Designing a nanobody against a TetR/AcrR family transcriptional regulator

The target, a TetR/AcrR family transcriptional regulator from Eubacteriales: MIKKTFYNLPYEKRKRITDAIIKEFMERPNEKVSINRIIKTAEISRGSFYQYFDDKVDLIEIITKTMFDQSSSKAKEILKLSCGDLFAMYIKMFDYFGNYSSQKQTMKIMRNIVDSFKANDDLVSEYLKNRFNMALTNNEIYTMVDRQNLKFQDNDSVKCLIEILTQVLKNAIFDVFVAGSDREEVRFRLIKKIDIIKQGAVK

The starting nanobody, numbered sequentially like the target: QVQLQESGGGLVQAGGSLRLSCAASGSILSFRLIGWYRQAPGKQRELVAVISPRQTNYADSVKGRFTISRDNAKNTVYLQMDSLRPEDTAVYYCNAWKNGKKIKEYWGQGTQVTVSS

Predicted starting complex, target first:
């Protein structure tokens, strides 16, 4: 768990430490990340580092927090701008991740996350699975869904629909970034899968 | 198959106005969502404005300056862009969705908007 001593730091020092962590994970696969390079880049002592962080999951949280918070915020924005169309939101989120992946920094961060899954690092893998699911299935999104054309109106059914669509989106993203599948072909298949789900969920 | 054609882009000084048009080859009443995206050089494509049968929505960056509207008889959607800023410089794309039993998505080819200081 990231400790309160880190969050109590002045913004500039907190940013410097965060930037050093991001840089290290961006440049190296997870198993080759060096705390020594991080503390040198951040200009802090090793003792100070352990006052802020317990383990590698805390560091992964730092590098991914902005990405997951941005993804959750983007999902809310897209859902609002799509007039509550949940299905349109998930296709537009796939496009957002694709455009996000065209940036050098974003690609390196996503590569390191994928390599963590391949390496079967249980702590990092479990954190990333949970965080990704939480980013798109939080309680606020279900309140923004247009239910007019859905077969069901209760919150639990809408949350389940969100969970299903999130798994489909997660698999599509991994097909592009892990399996190296063609983005346009994956997008076409994503739409087909969503169309099948809609037959069960839409009046 | 519906085709979308944008027009009305061009060069304008900061503070000026432009009106973009998106003409559809078929009825725009059949779309659940019609809207505008923009993409500046080196930036992600972003949703700017959307119109549905019941409402309009705007990205925060253009709220109060841009207005989306539709003319159902002409099968055309408009983006009135007022108080333009250099950061509004982008290629603007029309996008439309049919979202009944099956999703169908349509894109225009884009029109360049350049705002000089």
């Amino acid at each position: 768990m990231i400790k309160k001593t880190f969050y109590n730091l002045p913004y500039e020092k907190r940013k410097r430490i965060t930037d050093a962590i991001i840089k290290e994970f961006m440049e190296r696969p997870n198993e080759k990340v060096s705390i020594n390079r991080i503390i040198k880049t951040a200009e802090i002592s090793r003792g100070s580092f352990y006052q802020y962080f317990d383990d590698k999951v805390d560091l992964i949280e730092i590098i991914t927090k902005t990405m997951f918070d941005q993804s959750s915020s983007k999902a809310k924005e897209i859902l609002k701008l799509s007039c509550g169309d949940l299905f349109a939101m998930y296709i537009k989120m796939f496009d957002y991740f694709g455009n996000y992946s065209s940036q050098k920094q974003t690609m390196k961060i996503m590569r390191n996350i994928v390599d963590s899954f391949k390496a079967n690092d249980d702590l990092v893998s479990e954190y990333l699975k949970n965080r990704f699911n939480m980013a798109l299935t939080n309680n606020e999104i279900y309140t923004m869904v247009d239910r007019q054309n859905l077969k069901f109106q209760d919150n639990d059914s809408v949350k389940c629909l969100i969970e299903i669509l999130t798994q489909v989106l997660k698999n599509a993203i991994f097909d592009v970034f892990v399996a190296g599948s063609d983005r346009e072909e994956v997008r076409f298949r994503l739409i087909k899968k969503i169309d099948i789900i809609k037959q069960g969920a839409v009046k | 198959q519906v085709q979308l054609q944008e027009s009305g882009g061009g060069l304008v000084q900061a503070g000026g106005s432009l009106r973009l048009s998106c003409a559809a080859s078929g009825s725009i009443l059949s779309f659940r969502l019609i809207g505008w995206y923009r993409q500046a050089p080196g930036k992600q494509r972003e949703l700017v404005a959307v119109i549905s049968p019941r409402q309009t929505n705007y990205a925060d960056s253009v709220k109060g300056r841009f207005t989306i509207s539709r003319d159902n008889a002409k099968n055309t959607v408009y983006l009135q862009m007022d108080s333009l800023r250099p950061e509004d410089t982008a290629v603007y794309y029309c996008n439309a969705w049919k979202n009944g039993k099956k999703i169908k998505e349509y894109w225009g080819q884009g029109t360049q908007v350049t705002v000089s200081s």

All structures and binding effects described here come from computer prediction, not laboratory measurement.

Round 1. Do P53A and Y58Q, both in the binder's CDR2, bring about stronger binding than that of the starting design, the first template?

Result: No; predicted binding about matches the template's. Neither proline nor alanine at 53 has a lasting target contact, and glutamine at 58 only grazes target L81, as tyrosine does. Neither mutation is kept.

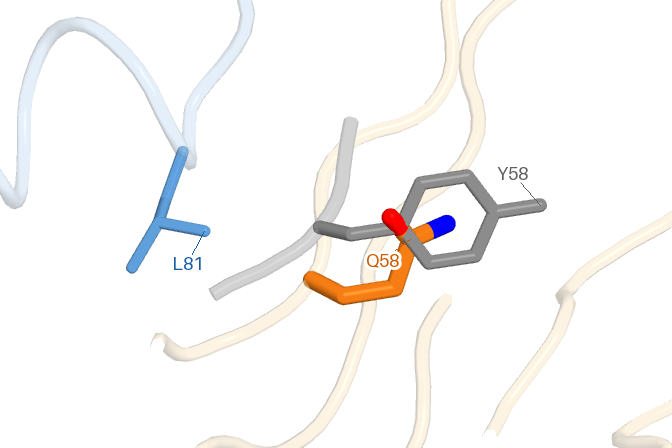
Y58Q beside target L81, with the old side chain gray, the new one orange and target residues blue. These views use one predicted model apiece and draw its polar contacts as dashes; the description keeps to bonds found in a majority of the models.

Round 2. What is the call on L29S in CDR1 with W97F in CDR3: keep, cut or indifferent?

Result: Indifferent; predicted binding is flat, so the template stays. Position 29 makes no steady contact either way. Phenylalanine at 97 rests against target A88, I91 and K92 just as tryptophan does, suggesting that a smaller ring suffices. Elsewhere, binder N99 loses its hydrogen bonds to target D85 and K198, while binder I103 adds contact with target D195.

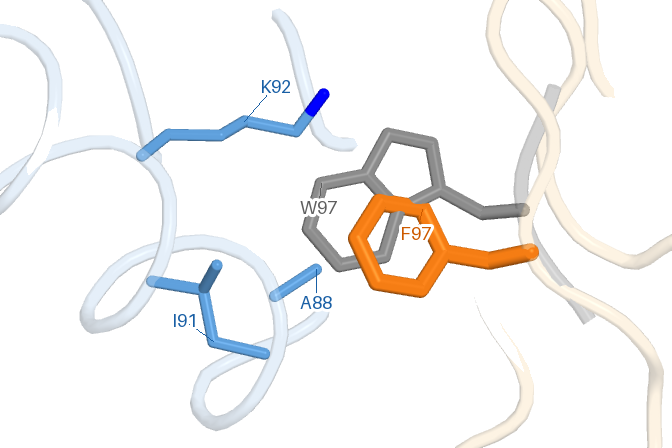
W97F with target A88, I91 and K92.

Round 3. I need a binder at least as good as the template. Does the variant with R54Q in CDR2 and I103K in CDR3 clear that bar?

Result: No, it is predicted to fall far short, and cannot be placed reliably on the target. In the template, R54 forms a salt bridge with target D146 and a hydrogen bond with Q148, while I103 nestles against target I91, I194 and K198. Glutamine gives up the charge pairing, and lysine would bring a positive charge into a largely greasy patch. Either could be responsible.

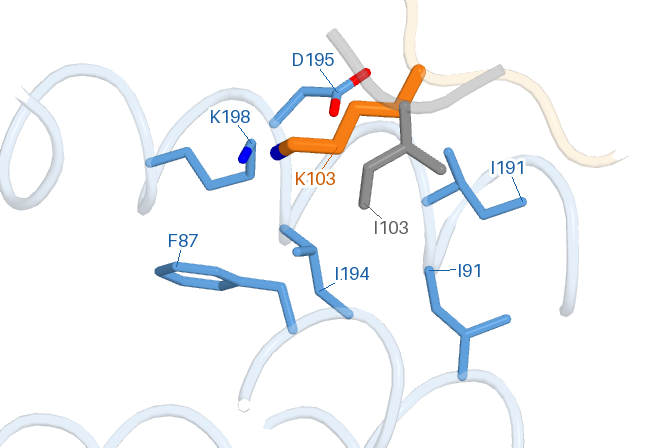
I103K laid onto the template's pose, among target I91, I194, D195 and K198.

Round 4. Do S52N in CDR2 and N99D in CDR3 damage binding to the target?

Result: They don't; predicted binding is stable, and the template is unchanged. Asparagine at 52 lies against target C83, which serine only brushes. Aspartate at 99 loses the hydrogen bonds to target D85 and K198, and binder I103 slips off K198. Either those contacts matter little or the gain at 52 offsets them.

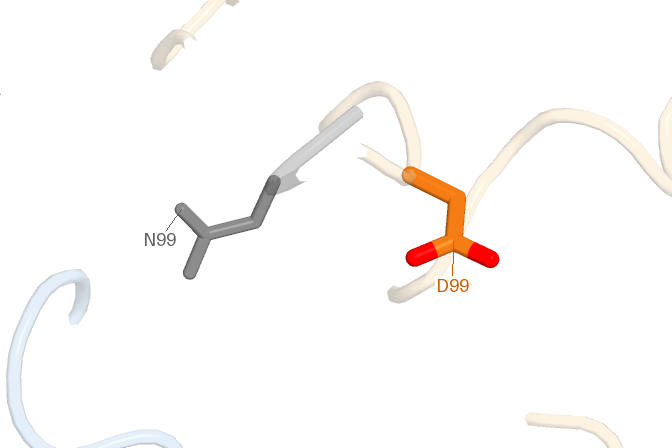
N99D, with the old binder laid onto the new pose and no target residue near enough to draw.

Round 5. True or false: the variant with Y58L in CDR2 and E105S in CDR3 binds less tightly than the template?

Result: True, it is predicted to bind far less tightly, with no dependable placement. Y58 only skims target L81 and tolerates glutamine in round 1, whereas E105 forms a salt bridge with target R187 that a short, neutral serine cannot replace. That makes E105S the likelier cause, though it is not tested alone.

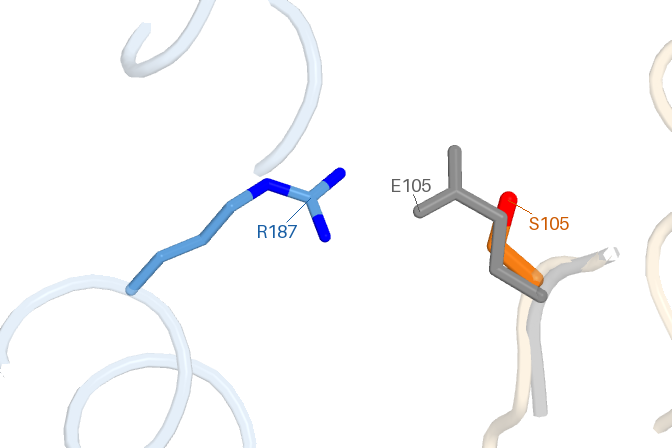
E105S laid onto the template's pose, near target R187.

Round 6. Does pairing L33I in CDR1 with S52P in CDR2 strengthen binding over the template's?

Result: No, predicted binding weakens, and the binder's position becomes uncertain. In the template, L33 sits against target S82 and C83, and S52 grazes C83. Isoleucine branches closer to the backbone than leucine, and proline restricts the backbone itself, so either might distort the surface facing these residues.

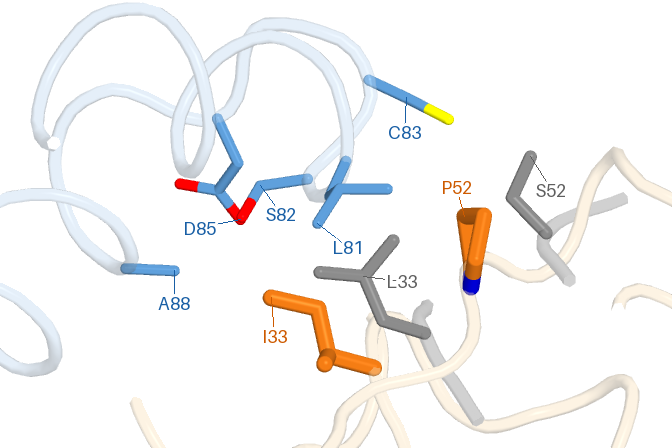
L33I and S52P near target L81, S82, C83 and D85.

Round 7. Keep, cut or indifferent: I103H with E105Y, both in CDR3?

Result: Cut; predicted binding worsens greatly, and no trustworthy pose emerges. A polar ring replaces the isoleucine that fits against target I91 and I194, and a neutral ring replaces the glutamate paired with target R187. Together with rounds 3 and 5, this suggests that this stretch of CDR3 anchors the binder.

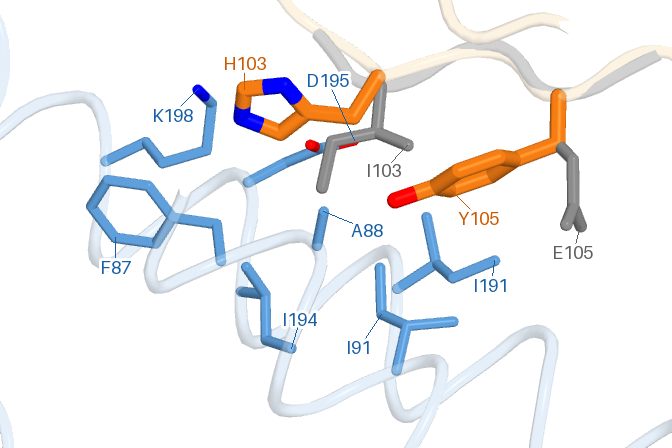
I103H and E105Y laid onto the template's pose, near target I91, I194, D195 and K198.

Round 8. Is the variant with L29S in CDR1 and N99S in CDR3 at least as good as the template?

Result: Yes, and it is predicted to surpass it, so both mutations enter the template. Position 29 still has no steady contact, and serine at 99 drops the hydrogen bonds to target D85 and K198. Elsewhere, binder L33 gains target D85, and binder K101 reaches target V202 while nearing the like-charged K151. Binder Y37 loses its hydrogen bond to target K92. These mixed changes do not clearly explain the gain.

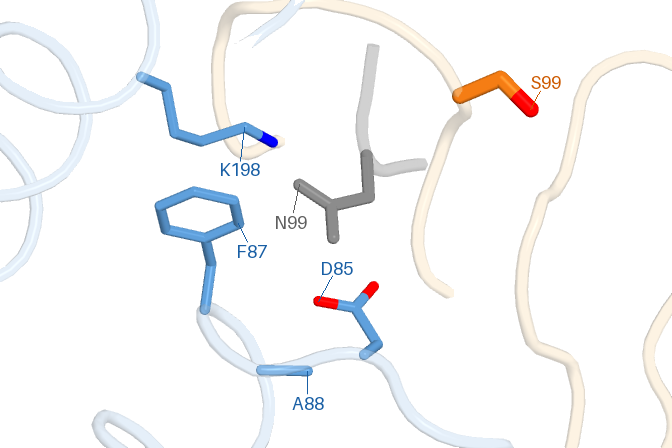
N99S with target D85, F87, A88 and K198.

Round 9. Do the CDR3 mutations W97L and G100D harm binding relative to the new template?

Result: They do; predicted binding suffers, and the pair is set aside. Tryptophan at 97 spans target A88, I91 and K92, but leucine reaches only A88. Aspartate at 100 keeps glycine's backbone hydrogen bond to target K198. Binder Y37 regains its bond to target K92, while binder K101 leaves target V202. The smaller leucine plausibly underfills the space in this pose.

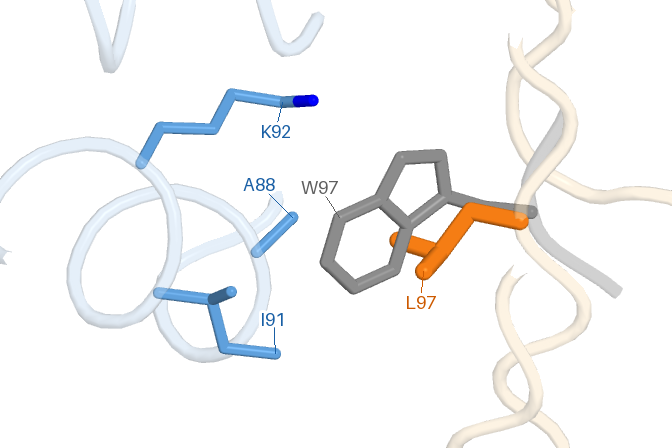
W97L with target A88, I91 and K92.

Round 10. True or false: the variant with L33Y in CDR1 and N57Y in CDR2 binds more weakly than the template?

Result: True; predicted binding is much weaker, and the binder finds no convincing position. In the template, L33 fits against target S82, C83 and D85, where a tyrosine may be too bulky. N57 touches target L81 and hydrogen-bonds to the backbone of K80. This round alone cannot separate the two mutations.

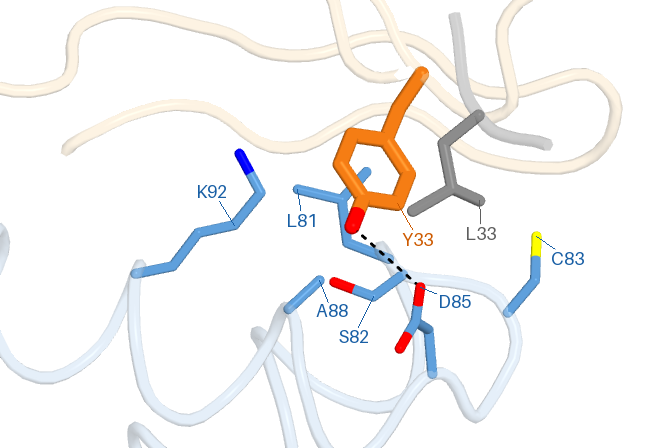
L33Y near target L81, S82, C83 and D85.

Round 11. Do Q55Y and N57Y, both in CDR2, bring about stronger binding than the template's?

Result: Yes, stronger binding is predicted, and this variant becomes the template. The pose shifts. Position 55 moves from target C83 to K80 and L81. Position 57 trades its hydrogen bond to K80 for contact with target K74 and E77, while keeping L81. Aromatic rings can cover both a leucine and the carbon stems of charged side chains, which may suit this helix face.

Binder L33 leaves target C83 and D85 and gains L81, and framework Y37 now hydrogen-bonds to target K92 and D95. Since N57Y is accepted here, L33Y looks the likelier problem in round 10.

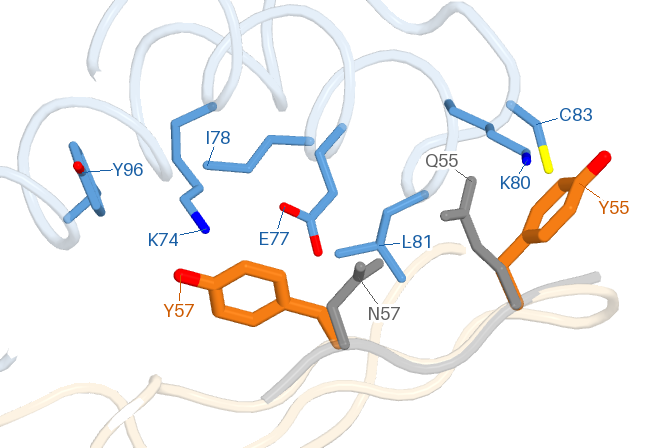
N57Y and Q55Y near target K74, E77, K80 and L81, with the old binder laid onto the new pose.

Round 12. What is the call on L33K in CDR1 with K101R in CDR3: keep, cut or indifferent?

Result: Cut; predicted binding is far worse, without a reliable pose. L33 now lies against target L81, S82 and K92, so a lysine would put positive charge beside a leucine and another lysine. K101 touches target Q199 and V202 and bonds to Q199 through its backbone. Arginine preserves its charge, making L33K the more suspect mutation.

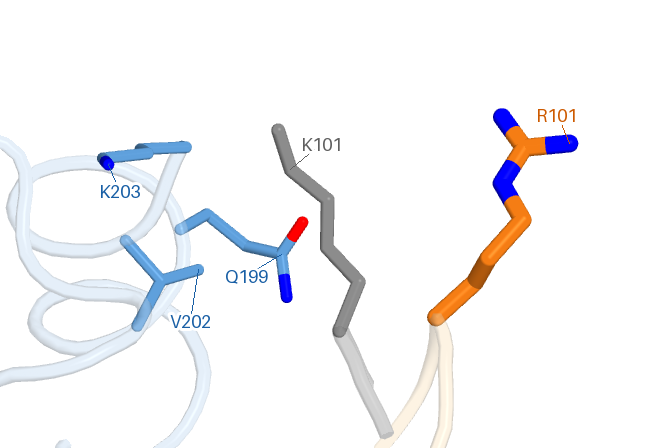
K101R laid onto the template's pose, near target Q199, V202 and K203.

Round 13. I need to match or beat the template. Does S52Y in CDR2 with K101N in CDR3 clear that bar?

Result: No, it falls far short in the prediction, and its placement is unresolved. In the shifted pose, S52 sits against target L81 and hydrogen-bonds to its backbone, probably leaving little room for tyrosine. Asparagine at 101 may also be too short to cover target Q199 and V202.

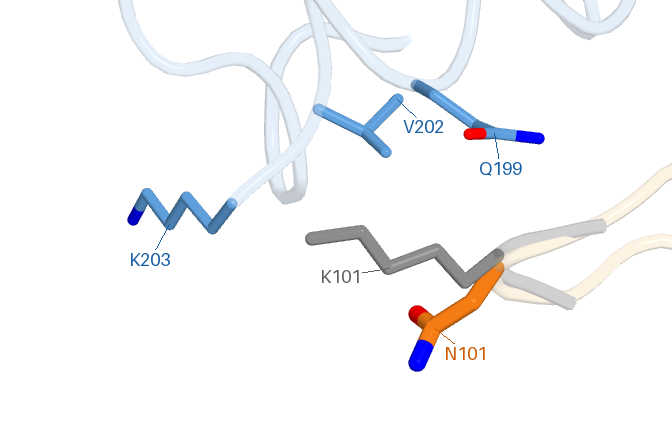
K101N with target Q199, V202 and K203.

Round 14. Do W97L and G100D in CDR3 damage binding when made on the current template?

Result: They don't; predicted binding improves, and both are carried forward. Leucine now touches target A88 and I91, just as tryptophan does in this pose, and position 100 keeps its backbone bond to target K198. Binder S99 gains hydrogen bonds to target D85 and K198, and binder Y57 reaches target I78, though binder I103 loses target I191.

The same pair lowers predicted binding in round 9. The shifted pose may let a smaller side chain do tryptophan's job, so a mutation's value depends on its background.

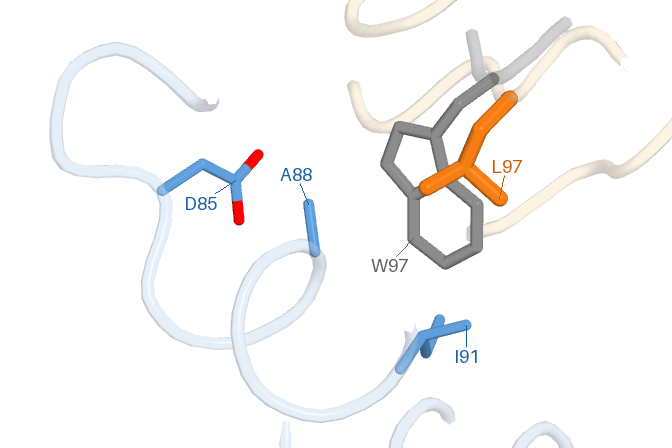
W97L with target D85, A88 and I91.

Round 15. True or false: the variant with Y58Q in CDR2 and K104S in CDR3 binds less tightly than the template?

Result: False; predicted binding is roughly equal, and the template stands. Neither position holds a steady target contact before or after. Binder Y57 loses touch with target I78 at no evident cost.

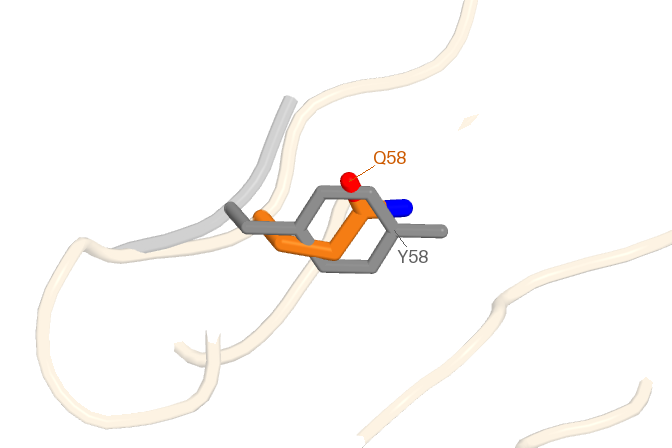
Y58Q, with no target residue near enough to draw.

Round 16. Do Y55Q and Y58Q in CDR2 yield stronger binding than the template's?

Result: No; predicted binding is about level, so neither is adopted. Glutamine at 55 touches target K80 and L81 as tyrosine does, position 58 stays out of contact, and binder Y57 again loses target I78. Since the ring at 55 seems dispensable here, N57Y probably contributes more to the gain in round 11.

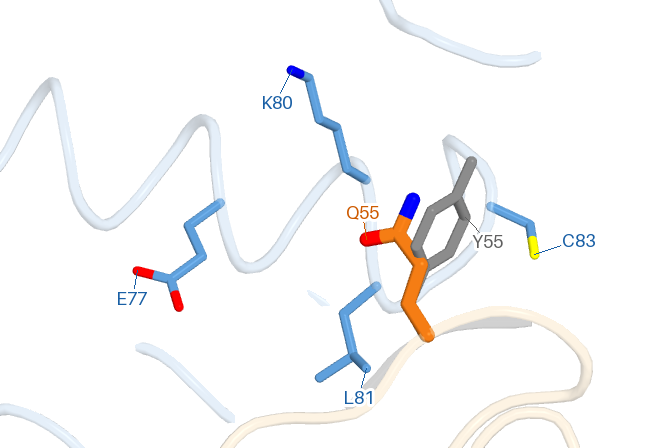
Y55Q with target E77, K80, L81 and C83.

The best design is the round 14 template, carrying L29S, Q55Y, N57Y, W97L, N99S and G100D. It has a confidently modelled interface and is predicted to bind far better than the starting nanobody.

Its sequence: QVQLQESGGGLVQAGGSLRLSCAASGSISSFRLIGWYRQAPGKQRELVAVISPRYTYYADSVKGRFTISRDNAKNTVYLQMDSLRPEDTAVYYCNALKSDKKIKEYWGQGTQVTVSS

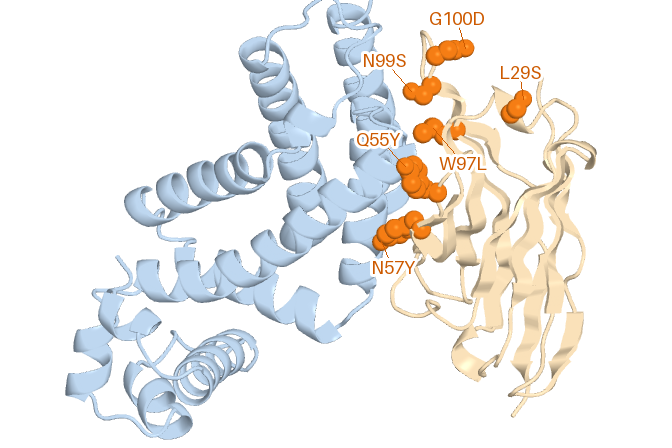
The final complex, with the target pale blue, the binder pale orange and side chains that differ from the start as orange spheres.

What does this target want from a binder? The predictions favor nonpolar cover for two patches. Around target L81, that means binder L33, V50 and an aromatic at 57, with a small hydrogen-bonding serine at 52 and either tyrosine or glutamine at 55. Across target A88, I91 and I194, it means isoleucine at binder 103 and a hydrophobic residue at 97, where leucine is favored only after the pose shifts.

Polar partners complete the modelled interface. Binder E105 pairs with target R187, binder R32 with target D85, and framework R45 and D60 with target E184 and K74. Binder Y37 hydrogen-bonds to target K92 and D95, while the CDR3 backbone bonds to target D95's distant counterpart D195, and to K198 and Q199. Binder positions 29, 53, 58 and 104 make little contact and accept some substitution.

The predictions disfavor variants that replace L33 or K101, put charged or polar residues at 103, remove the acid at 105, or place proline or tyrosine at 52. Each of these warnings rests on paired mutations, and those at 33, 103 and 105 recur most persuasively.